Client: The target is an ABM domain-containing protein, or possibly one domain of it.

Target sequence: MPYIIATNTYPSHKQNEVIKKYLELIPKYPTDESTGEVVAQPVAFTNKGFKVLSIWEVKEGKFEEAFRRINTYFYEFKDIEGYEADIRVLSTFPEAISIAGIPSPE

Starting binder: SRLRSEDGREEFREFIEALLRLMDDNPDKSDRIGLIIQKAIAAYQMGRLTRKKARALLRIAKEIVREN

In silico complex, binder last:
């Protein structure tokens, strides 16, 4: 059961445009718990603008569907100048240990 | 009650648009109002935004606007 971590950044002066796009997309991408859930969504200011992380925990057997939906969603923001999205997949710590062949300490 | 239903979705949109108007009208305070908007969005996406919390966030944003 992997995590999908979406990191997006945008300049402070683009926040109105980003928020308006988010509101436009709500009916097209309603909350869908069938593939997973958002477990955290922290926000930071940086010297380059806002940085928002969205951390999804994916349900068993739903990874391809969740990954496609998340990528499709963030692609909608492509026309906002300075908007960047980075989507990563990370294993859980037990999964990473198992893949590396490292014996679990407990 | 929480803003999770289809009716709640539209109510959430109206709430965020009210915050956006405050932000647009007060550019010297836009970073602080923007943080309130992001807090509201995060709570909504996690299914934890109530009408009471939304009203409190709007009240806080209006207080920020009134600071000299």
């Amino acid at each position: 059961m992997p995590y999908i971590i979406a990191t997006n950044t945008y300049p402070s002066h683009k926040q109105n445009e980003v928020i308006k796009k988010y509101l436009e997309l709500i009916p097209k991408y309603p909350t869908d718990e069938s593939t997973g859930e958002v477990v955290a969504q922290p926000v930071a200011f940086t010297n380059k603008g806002f940085k928002v992380l969205s951390i999804w925990e994916v349900k068993e057997g739903k990874f391809e569907e969740a990954f496609r939906r998340i990528n499709t969603y963030f692609y909608e923001f492509k026309d906002i100048e300075g908007y960047e999205a980075d989507i990563r997949v990370l294993s859980t710590f037990p999964e990473a240990i198992s893949i590396a062949g490292i014996p679990s300490p407990e | 009650s929480r803003l999770r239903s289809e009716d709640g979705r539209e109510e959430f949109r109206e709430f965020i648009e009210a915050l956006l108007r405050l932000m647009d009208d007060n550019p010297d305070k836009s970073d602080r109002i923007g943080l309130i908007i992001q807090k509201a969005i995060a709570a909504y996406q996690m299914g934890r935004l109530t009408r009471k919390k939304a009203r409190a966030l709007l009240r806080i944003a209006k207080e920020i606007v009134r600071e000299n």

Consultant: Every structure and binding outcome here is a computational prediction rather than a measurement.

Client: Does D31L/Y44M disrupt the binder's association with the target?

Consultant: Yes, association is predicted to be disrupted. In the starting design, the binder's Asp31 rests against the target's Phe45, while its Tyr44 only grazes the target's Tyr22 and Ile26. The variant cannot be placed reliably, so there are no new contacts to read and neither mutation can be singled out. The starting design remains the parent.

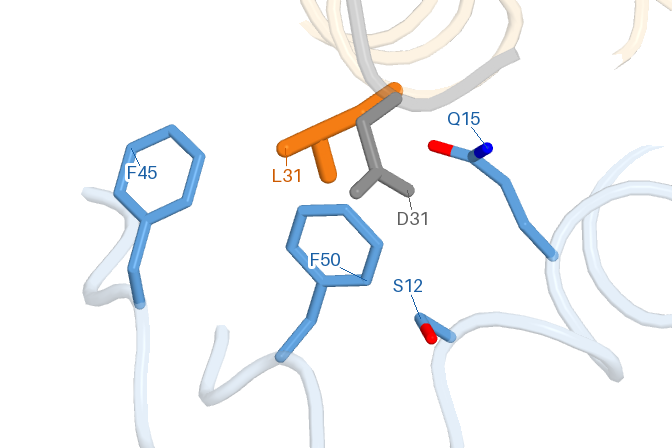
D31L near the target's Ser12, Gln15, Phe45 and Phe50, with the old side chain gray, the new one orange and target residues blue. Throughout, dashed lines are the polar contacts of just the one model drawn; only those that persist from model to model count as bonds in the text.

Client: How would you characterise the impact of L20I on the bound state?

Consultant: The modelled bound state is destabilised, so the parent stays. Leu20, on the binder's first helix, lies against the target's Asn16, Ile19 and Lys20. With isoleucine, the binder's position becomes uncertain. Isoleucine is the same size but branches closer to the backbone, which may fit poorly between these two helices.

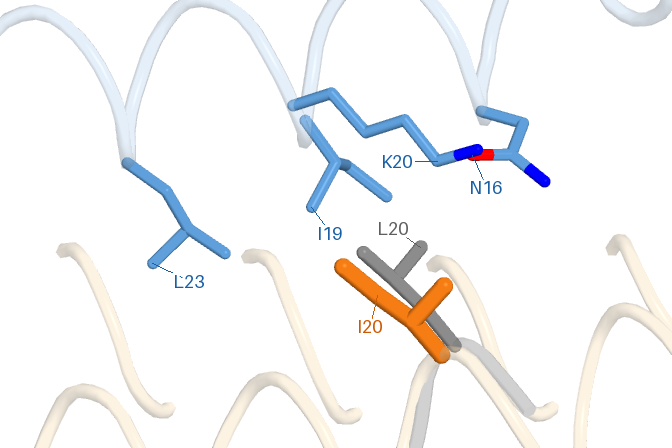
L20I beside the target's Asn16, Ile19, Lys20 and Leu23.

Client: Should the I16V variant be considered a downgrade from the parent?

Consultant: No, it is a predicted upgrade and becomes the parent. The binder's Ile16 meets the target's Leu23, and Val16 keeps that hydrophobic contact with one carbon fewer. The smaller side chain may settle more easily, though the contacts themselves do not explain the gain.

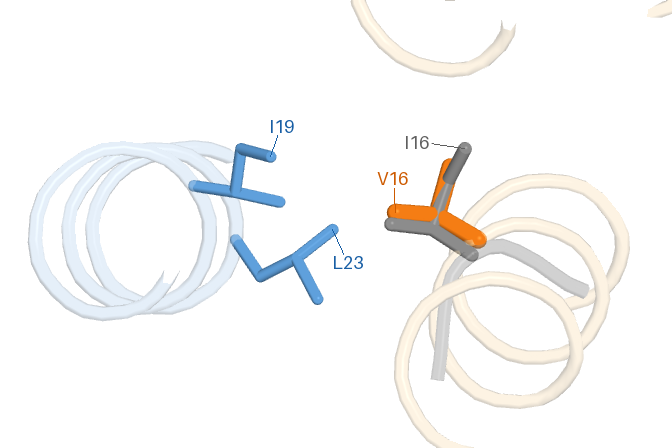
I16V with the target's Ile19 and Leu23.

Client: Any binding benefit from I41H?

Consultant: None. It is a large predicted liability and is dropped. Ile41, on the binder's second helix, leans on the ring of the target's Tyr22. The histidine variant has no dependable placement. A flat, polar ring is probably a poor substitute for an aliphatic side chain against this aromatic surface.

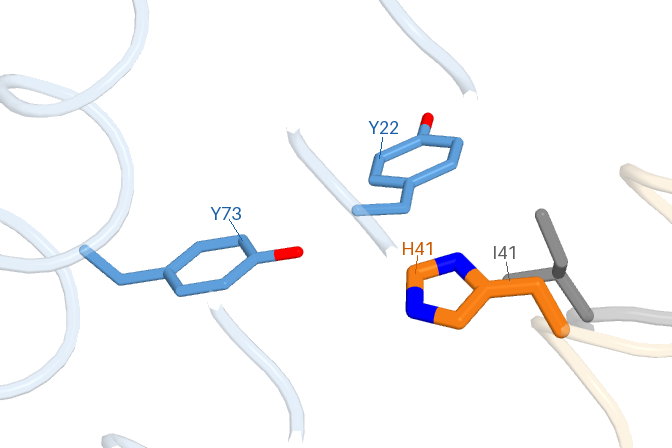
I41H near the target's Tyr22 and Tyr73.

Client: Before I put R13D on the order sheet, does it hurt binding to the target?

Consultant: Yes, predicted binding suffers badly, so keep the parent. The binder's Arg13 only brushes the target's Leu23 here, yet aspartate leaves the complex poorly defined. So light a contact hardly explains the loss. Aspartate reverses the charge and is less comfortable in a helix, and either could contribute.

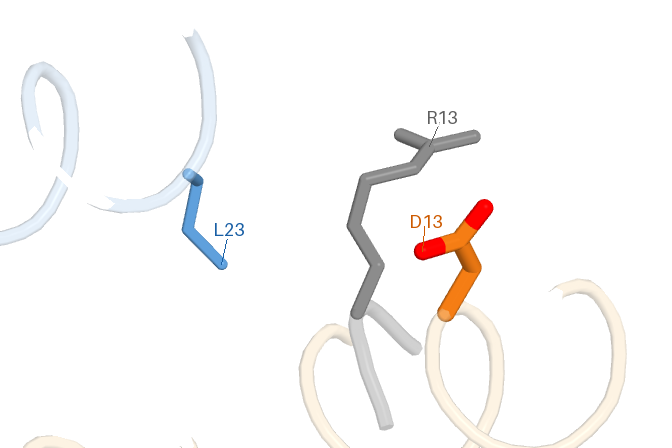
R13D beside the target's Leu23.

Client: Characterise the binding outcome of F12Y/Q45I.

Consultant: Predicted binding is severely impaired, and neither mutation is kept. The binder's Phe12 sits against the target's Tyr22 and Ile26, and its Gln45 both touches and hydrogen-bonds to that same tyrosine. The variant adds a hydroxyl at a hydrophobic contact and removes a hydrogen-bonding amide. No trustworthy arrangement emerges, and either change could be responsible.

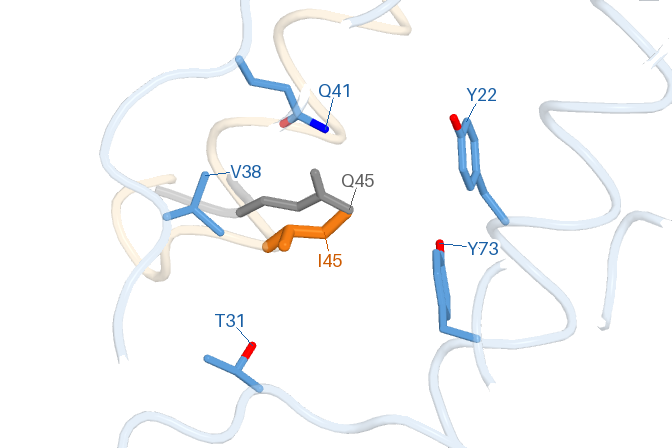
Q45I among the target's Tyr22, Thr31, Val38, Gln41 and Tyr73.

Client: Does D24T disrupt association with the target?

Consultant: Yes, association is predicted to weaken, and the parent stands. The binder's Asp24 hydrogen-bonds to the target's Asn16. Thr24 does too, and the binder's Leu20 even gains contact with the target's Lys20. The contacts therefore do not account for the decline. Keeping a hydrogen bond is no guarantee of an equally good fit.

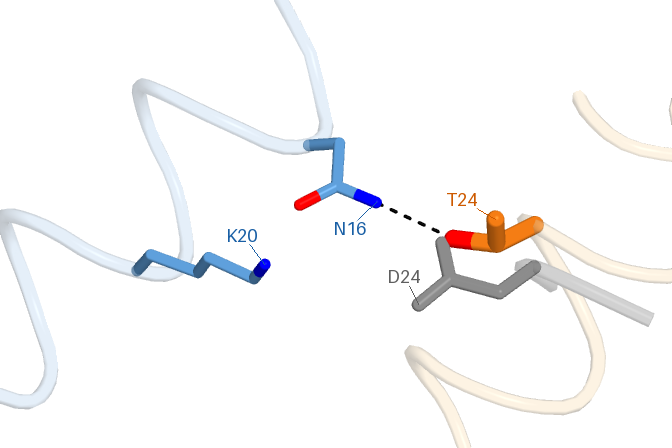
D24T with the target's Asn16 and Lys20.

Client: What is the impact of D31E on the bound state?

Consultant: The computed bound state is destabilised, so the mutation is left behind. The binder's Asp31 lies against the target's Phe45, whereas the longer Glu31 hydrogen-bonds to the target's Ser12 instead. That suggests the new polar contact is worth less than staying against the aromatic ring.

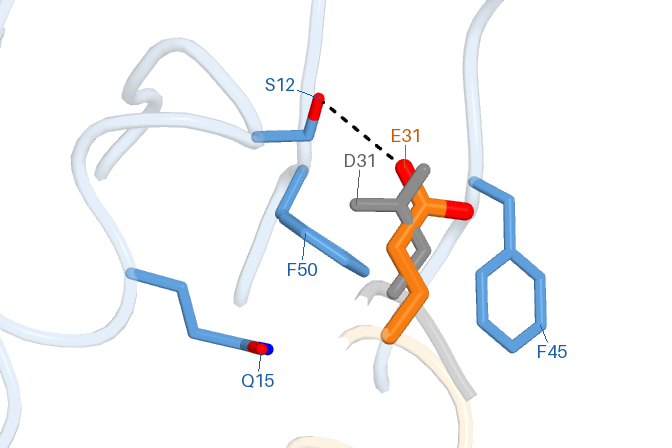
D31E near the target's Ser12, Gln15, Phe45 and Phe50.

Client: We would like to know whether E17D is a downgrade from the parent.

Consultant: Yes, a steep predicted downgrade, and it is not kept. The binder's Glu17 has only glancing contact with the target's Leu23, but with aspartate the docking becomes unreliable. The contacts offer little explanation. Since the charge is unchanged, aspartate's weaker preference for helices is a plausible cause.

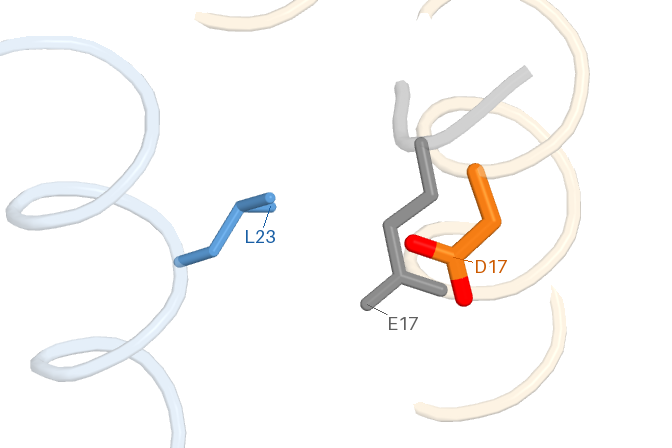
E17D beside the target's Leu23.

Client: Any binding benefit from F12M/Q45L/M46V?

Consultant: None. The set is a major predicted liability, and the parent holds. It replaces the binder's Phe12 ring against the target's Tyr22 and Ile26, removes the binder's Gln45 hydrogen bond to that tyrosine, and shortens the binder's Met46, which reaches the target's Val38 and Ala40. The resulting complex is too uncertain to interpret, and the blame cannot be divided.

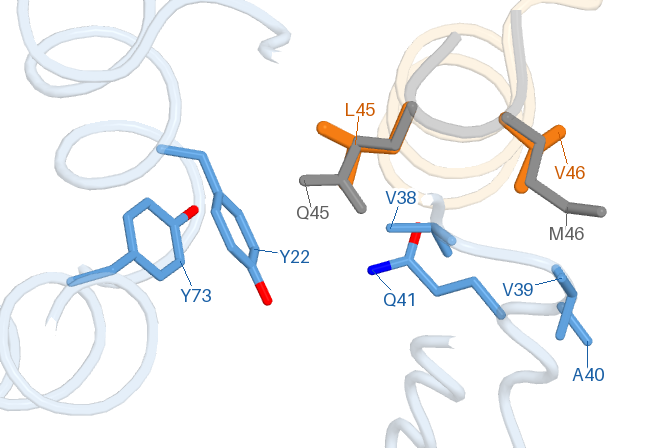
M46V and Q45L near the target's Tyr22, Val38, Val39, Ala40 and Gln41.

Client: Before I order M46G, does it hurt binding?

Consultant: Yes, modelled binding suffers, so methionine stays. The binder's Met46 covers the target's Val38 and Ala40, while glycine makes no lasting contact. The neighbouring Gln45 also loses its hydrogen bond to the target's Tyr22. Methionine seems to supply hydrophobic contact and help hold this part of the second helix in place.

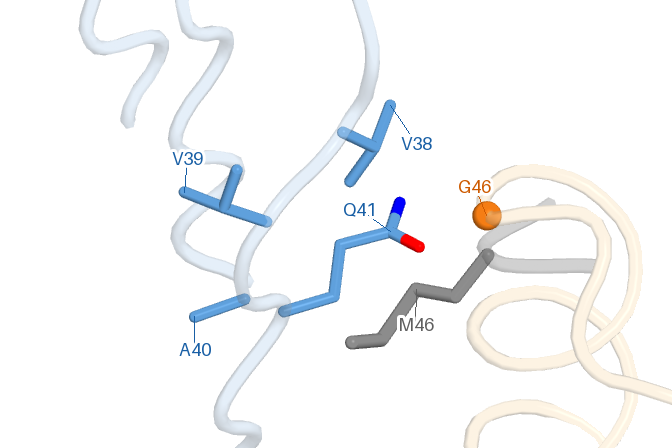
M46G with the target's Val38, Val39, Ala40 and Gln41.

Client: Characterise the binding outcome of G34V.

Consultant: Predicted binding is improved, and this becomes the parent. The binder's Gly34 scarcely reaches the target's Gln15 and Phe50, whereas Val34 nestles against both and against the target's Phe45. It probably fills a hollow that glycine leaves empty. The binder's Arg13 also gains firmer contact with the target's Leu23. The improvement comes despite losing a backbone hydrogen bond from the binder's Ser30 to the target's Gln15, and contact between the binder's Met46 and the target's Ala40.

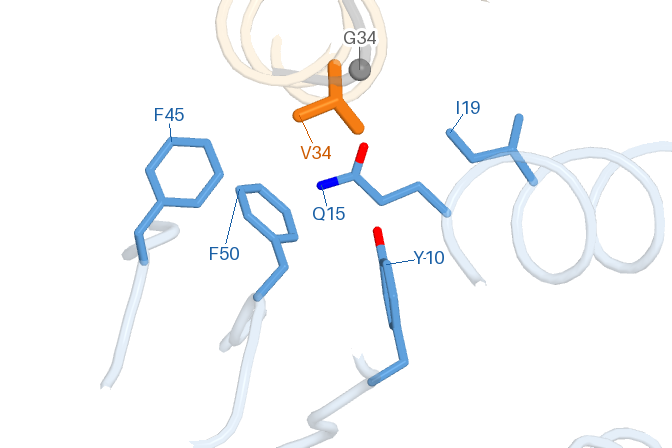
G34V among the target's Tyr10, Gln15, Ile19, Phe45 and Phe50.

Client: Does L20M/L35G/I37V disrupt association?

Consultant: No, predicted association is essentially unaffected, and the parent is retained. The binder's Met20 keeps leucine's contacts with the target's Asn16 and Ile19, and its Val37 still meets that isoleucine. Its Gly35 gives up most of leucine's hold on the target's Phe45 and Phe50.

Elsewhere, the binder's Asp31 and Val34 lose the target's Phe45, and its Gln38 loses the target's Val43. Meanwhile its Gln45 and Met46 pick up the target's Gln41 and Ala40, respectively. Gains and losses may cancel, so no single mutation is shown to be neutral.

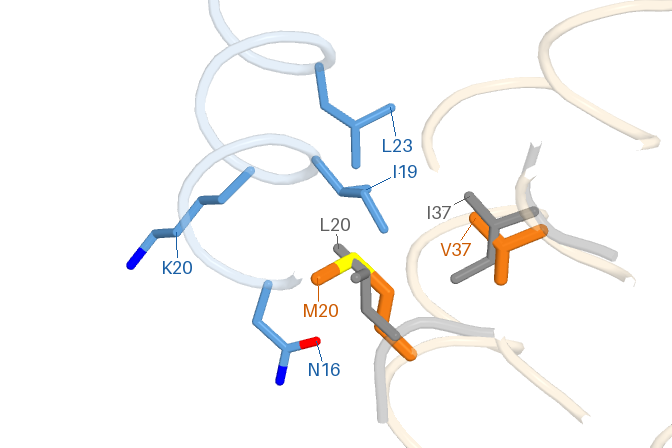
L20M and I37V near the target's Asn16, Ile19, Lys20 and Leu23.

Client: How would you characterise the impact of Q45N on the bound state?

Consultant: The modelled bound state is stabilised, and Q45N is carried forward. The binder's Gln45 hydrogen-bonds to the target's Tyr22 and touches its Val38. Asn45 keeps the tyrosine bond and adds one to the target's Gln41, although the binder's Ala42 loses contact with that glutamine. The shorter amide appears better placed to bridge the target's helix and loop.

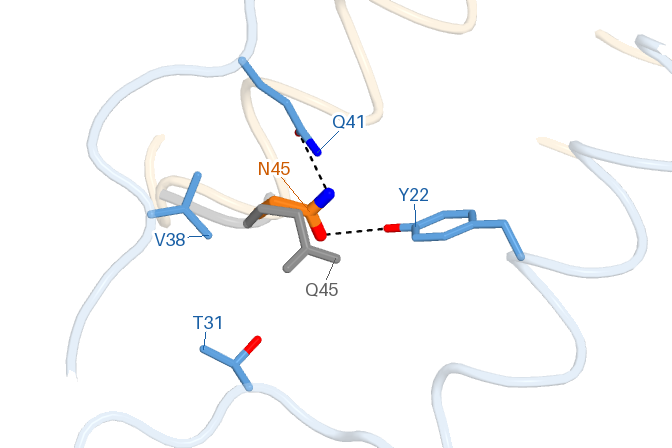
Q45N with the target's Tyr22, Thr31, Val38 and Gln41.

Client: Should D31W/Q38H be considered a downgrade from the parent?

Consultant: No, it is a predicted upgrade, and both mutations join the parent. The binder's Trp31 meets the target's Phe45 as aspartate does, but offers a broad aromatic face. The binder's His38 preserves glutamine's hydrogen bond to the target's Tyr10 and its contact with the target's Val43. It also lies against the target's Tyr10 and Val52 rather than Phe50.

In addition, the binder's Ser30 hydrogen-bonds to the target's Gln15, and its Val34 and Leu35 gain the target's Ile19 and Val43, respectively. The rings plausibly cover the target's strands better, but the credit belongs to the pair.

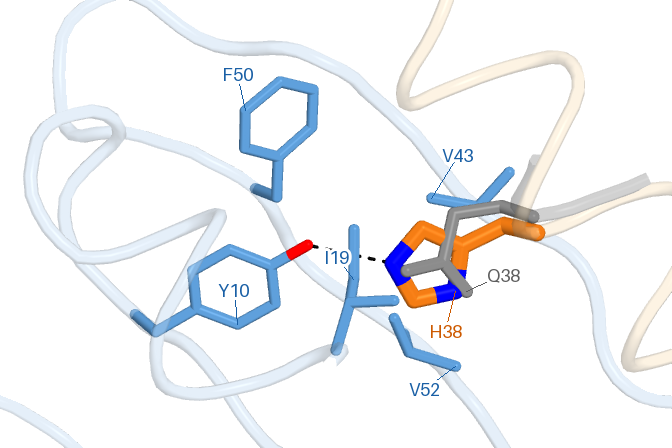
Q38H among the target's Tyr10, Ile19, Val43, Phe50 and Val52.

Client: Any binding benefit from E10A/R13I/D24N?

Consultant: Yes, a predicted benefit, and all three are carried forward. Neither glutamate nor alanine at binder position 10 makes sustained target contact. The binder's Arg13 touches the target's Leu23 and hydrogen-bonds to its backbone, while Ile13 merely skims the target's Leu23 and Ile26. The binder's Asn24 keeps aspartate's hydrogen bond to the target's Asn16. Each mutation removes a charge, but the contacts explain neither the gain nor which mutation supplies it.

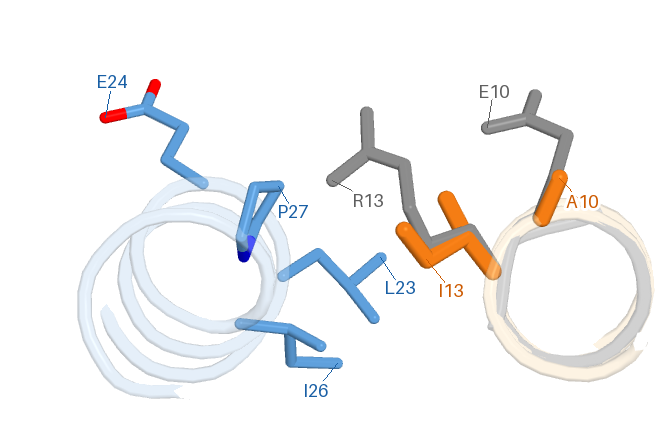
R13I and E10A near the target's Leu23, Glu24, Ile26 and Pro27.

Client: Before V16K goes on the order sheet, does it hurt binding?

Consultant: Yes, predicted binding suffers greatly, so valine stays. Like Val16, the binder's Lys16 touches the target's Leu23, and it adds a hydrogen bond to that residue's backbone. The binder's Leu20 gains the target's Leu23, and its Met23 and His38 gain the target's Ile19. However, the binder's Phe12 and Asn45 both lose their hold on the target's Tyr22, and its Met23 loses the target's Gln15. A long, charged side chain in this hydrophobic spot probably shifts the binder away from more valuable contacts.

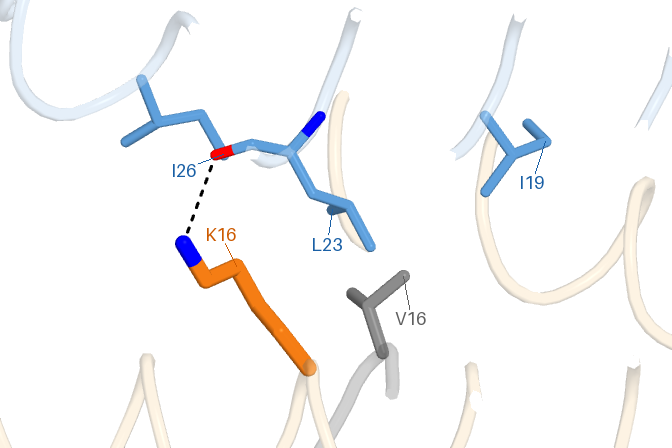
V16K with the target's Ile19, Leu23 and Ile26.

Client: Which design comes out best overall?

Consultant: The one carrying E10A/R13I/I16V/D24N/D31W/G34V/Q38H/Q45N. Its predicted binding is far better than the starting design's, and its interface is modelled with confidence.

Final binder: SRLRSEDGRAEFIEFVEALLRLMNDNPDKSWRIVLIIHKAIAAYNMGRLTRKKARALLRIAKEIVREN

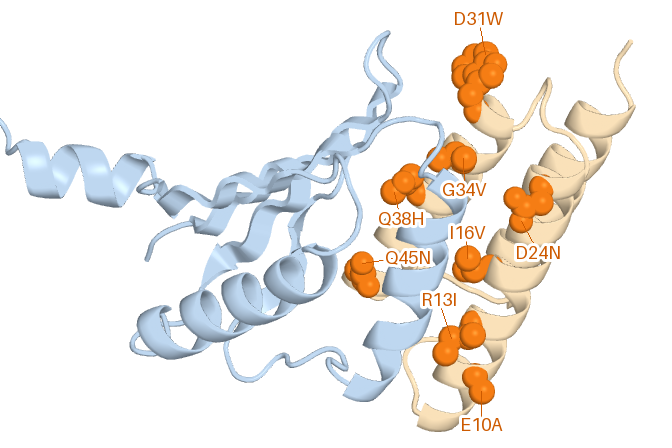
The whole final complex, with the target pale blue, the binder pale orange and the side chains that differ from the start as orange spheres.

Client: What does this target want from a binder?

Consultant: The predictions favor two helices that cover a largely hydrophobic surface, with a few well-placed hydrogen bonds. Along the target's helix, they favor the binder's Phe12 and Ile41 against Tyr22, a compact Val16 against Leu23, and Leu20 and Ile37 against Ile19. The binder's Met23 lies by the target's Gln15 and Asn16.

Toward the target's strands, they favor valine over glycine at binder position 34, beside the target's Phe50, and the binder's Met46 over the target's Val38 to Ala40. The binder's Trp31 and His38, supported only as a pair, supply rings against the target's Phe45 and Tyr10.

Among polar contacts, the clearest preference is the binder's short Asn45 amide linking the target's Tyr22 and Gln41. The best design also bonds its Asn24 and Ser30 to the target's Asn16 and Gln15, and its Arg4 forms a salt bridge with the target's Glu33.

On the binder, the predictions argue most strongly against aspartate at 13 or 17, lysine at 16, histidine at 41, and combinations that replace Phe12 while making 45 hydrophobic. They also disfavor isoleucine at 20, threonine at 24, glutamate at 31 and glycine at 46. Avoid buying a new hydrogen bond at the cost of contact with the target's Tyr22 or Phe45.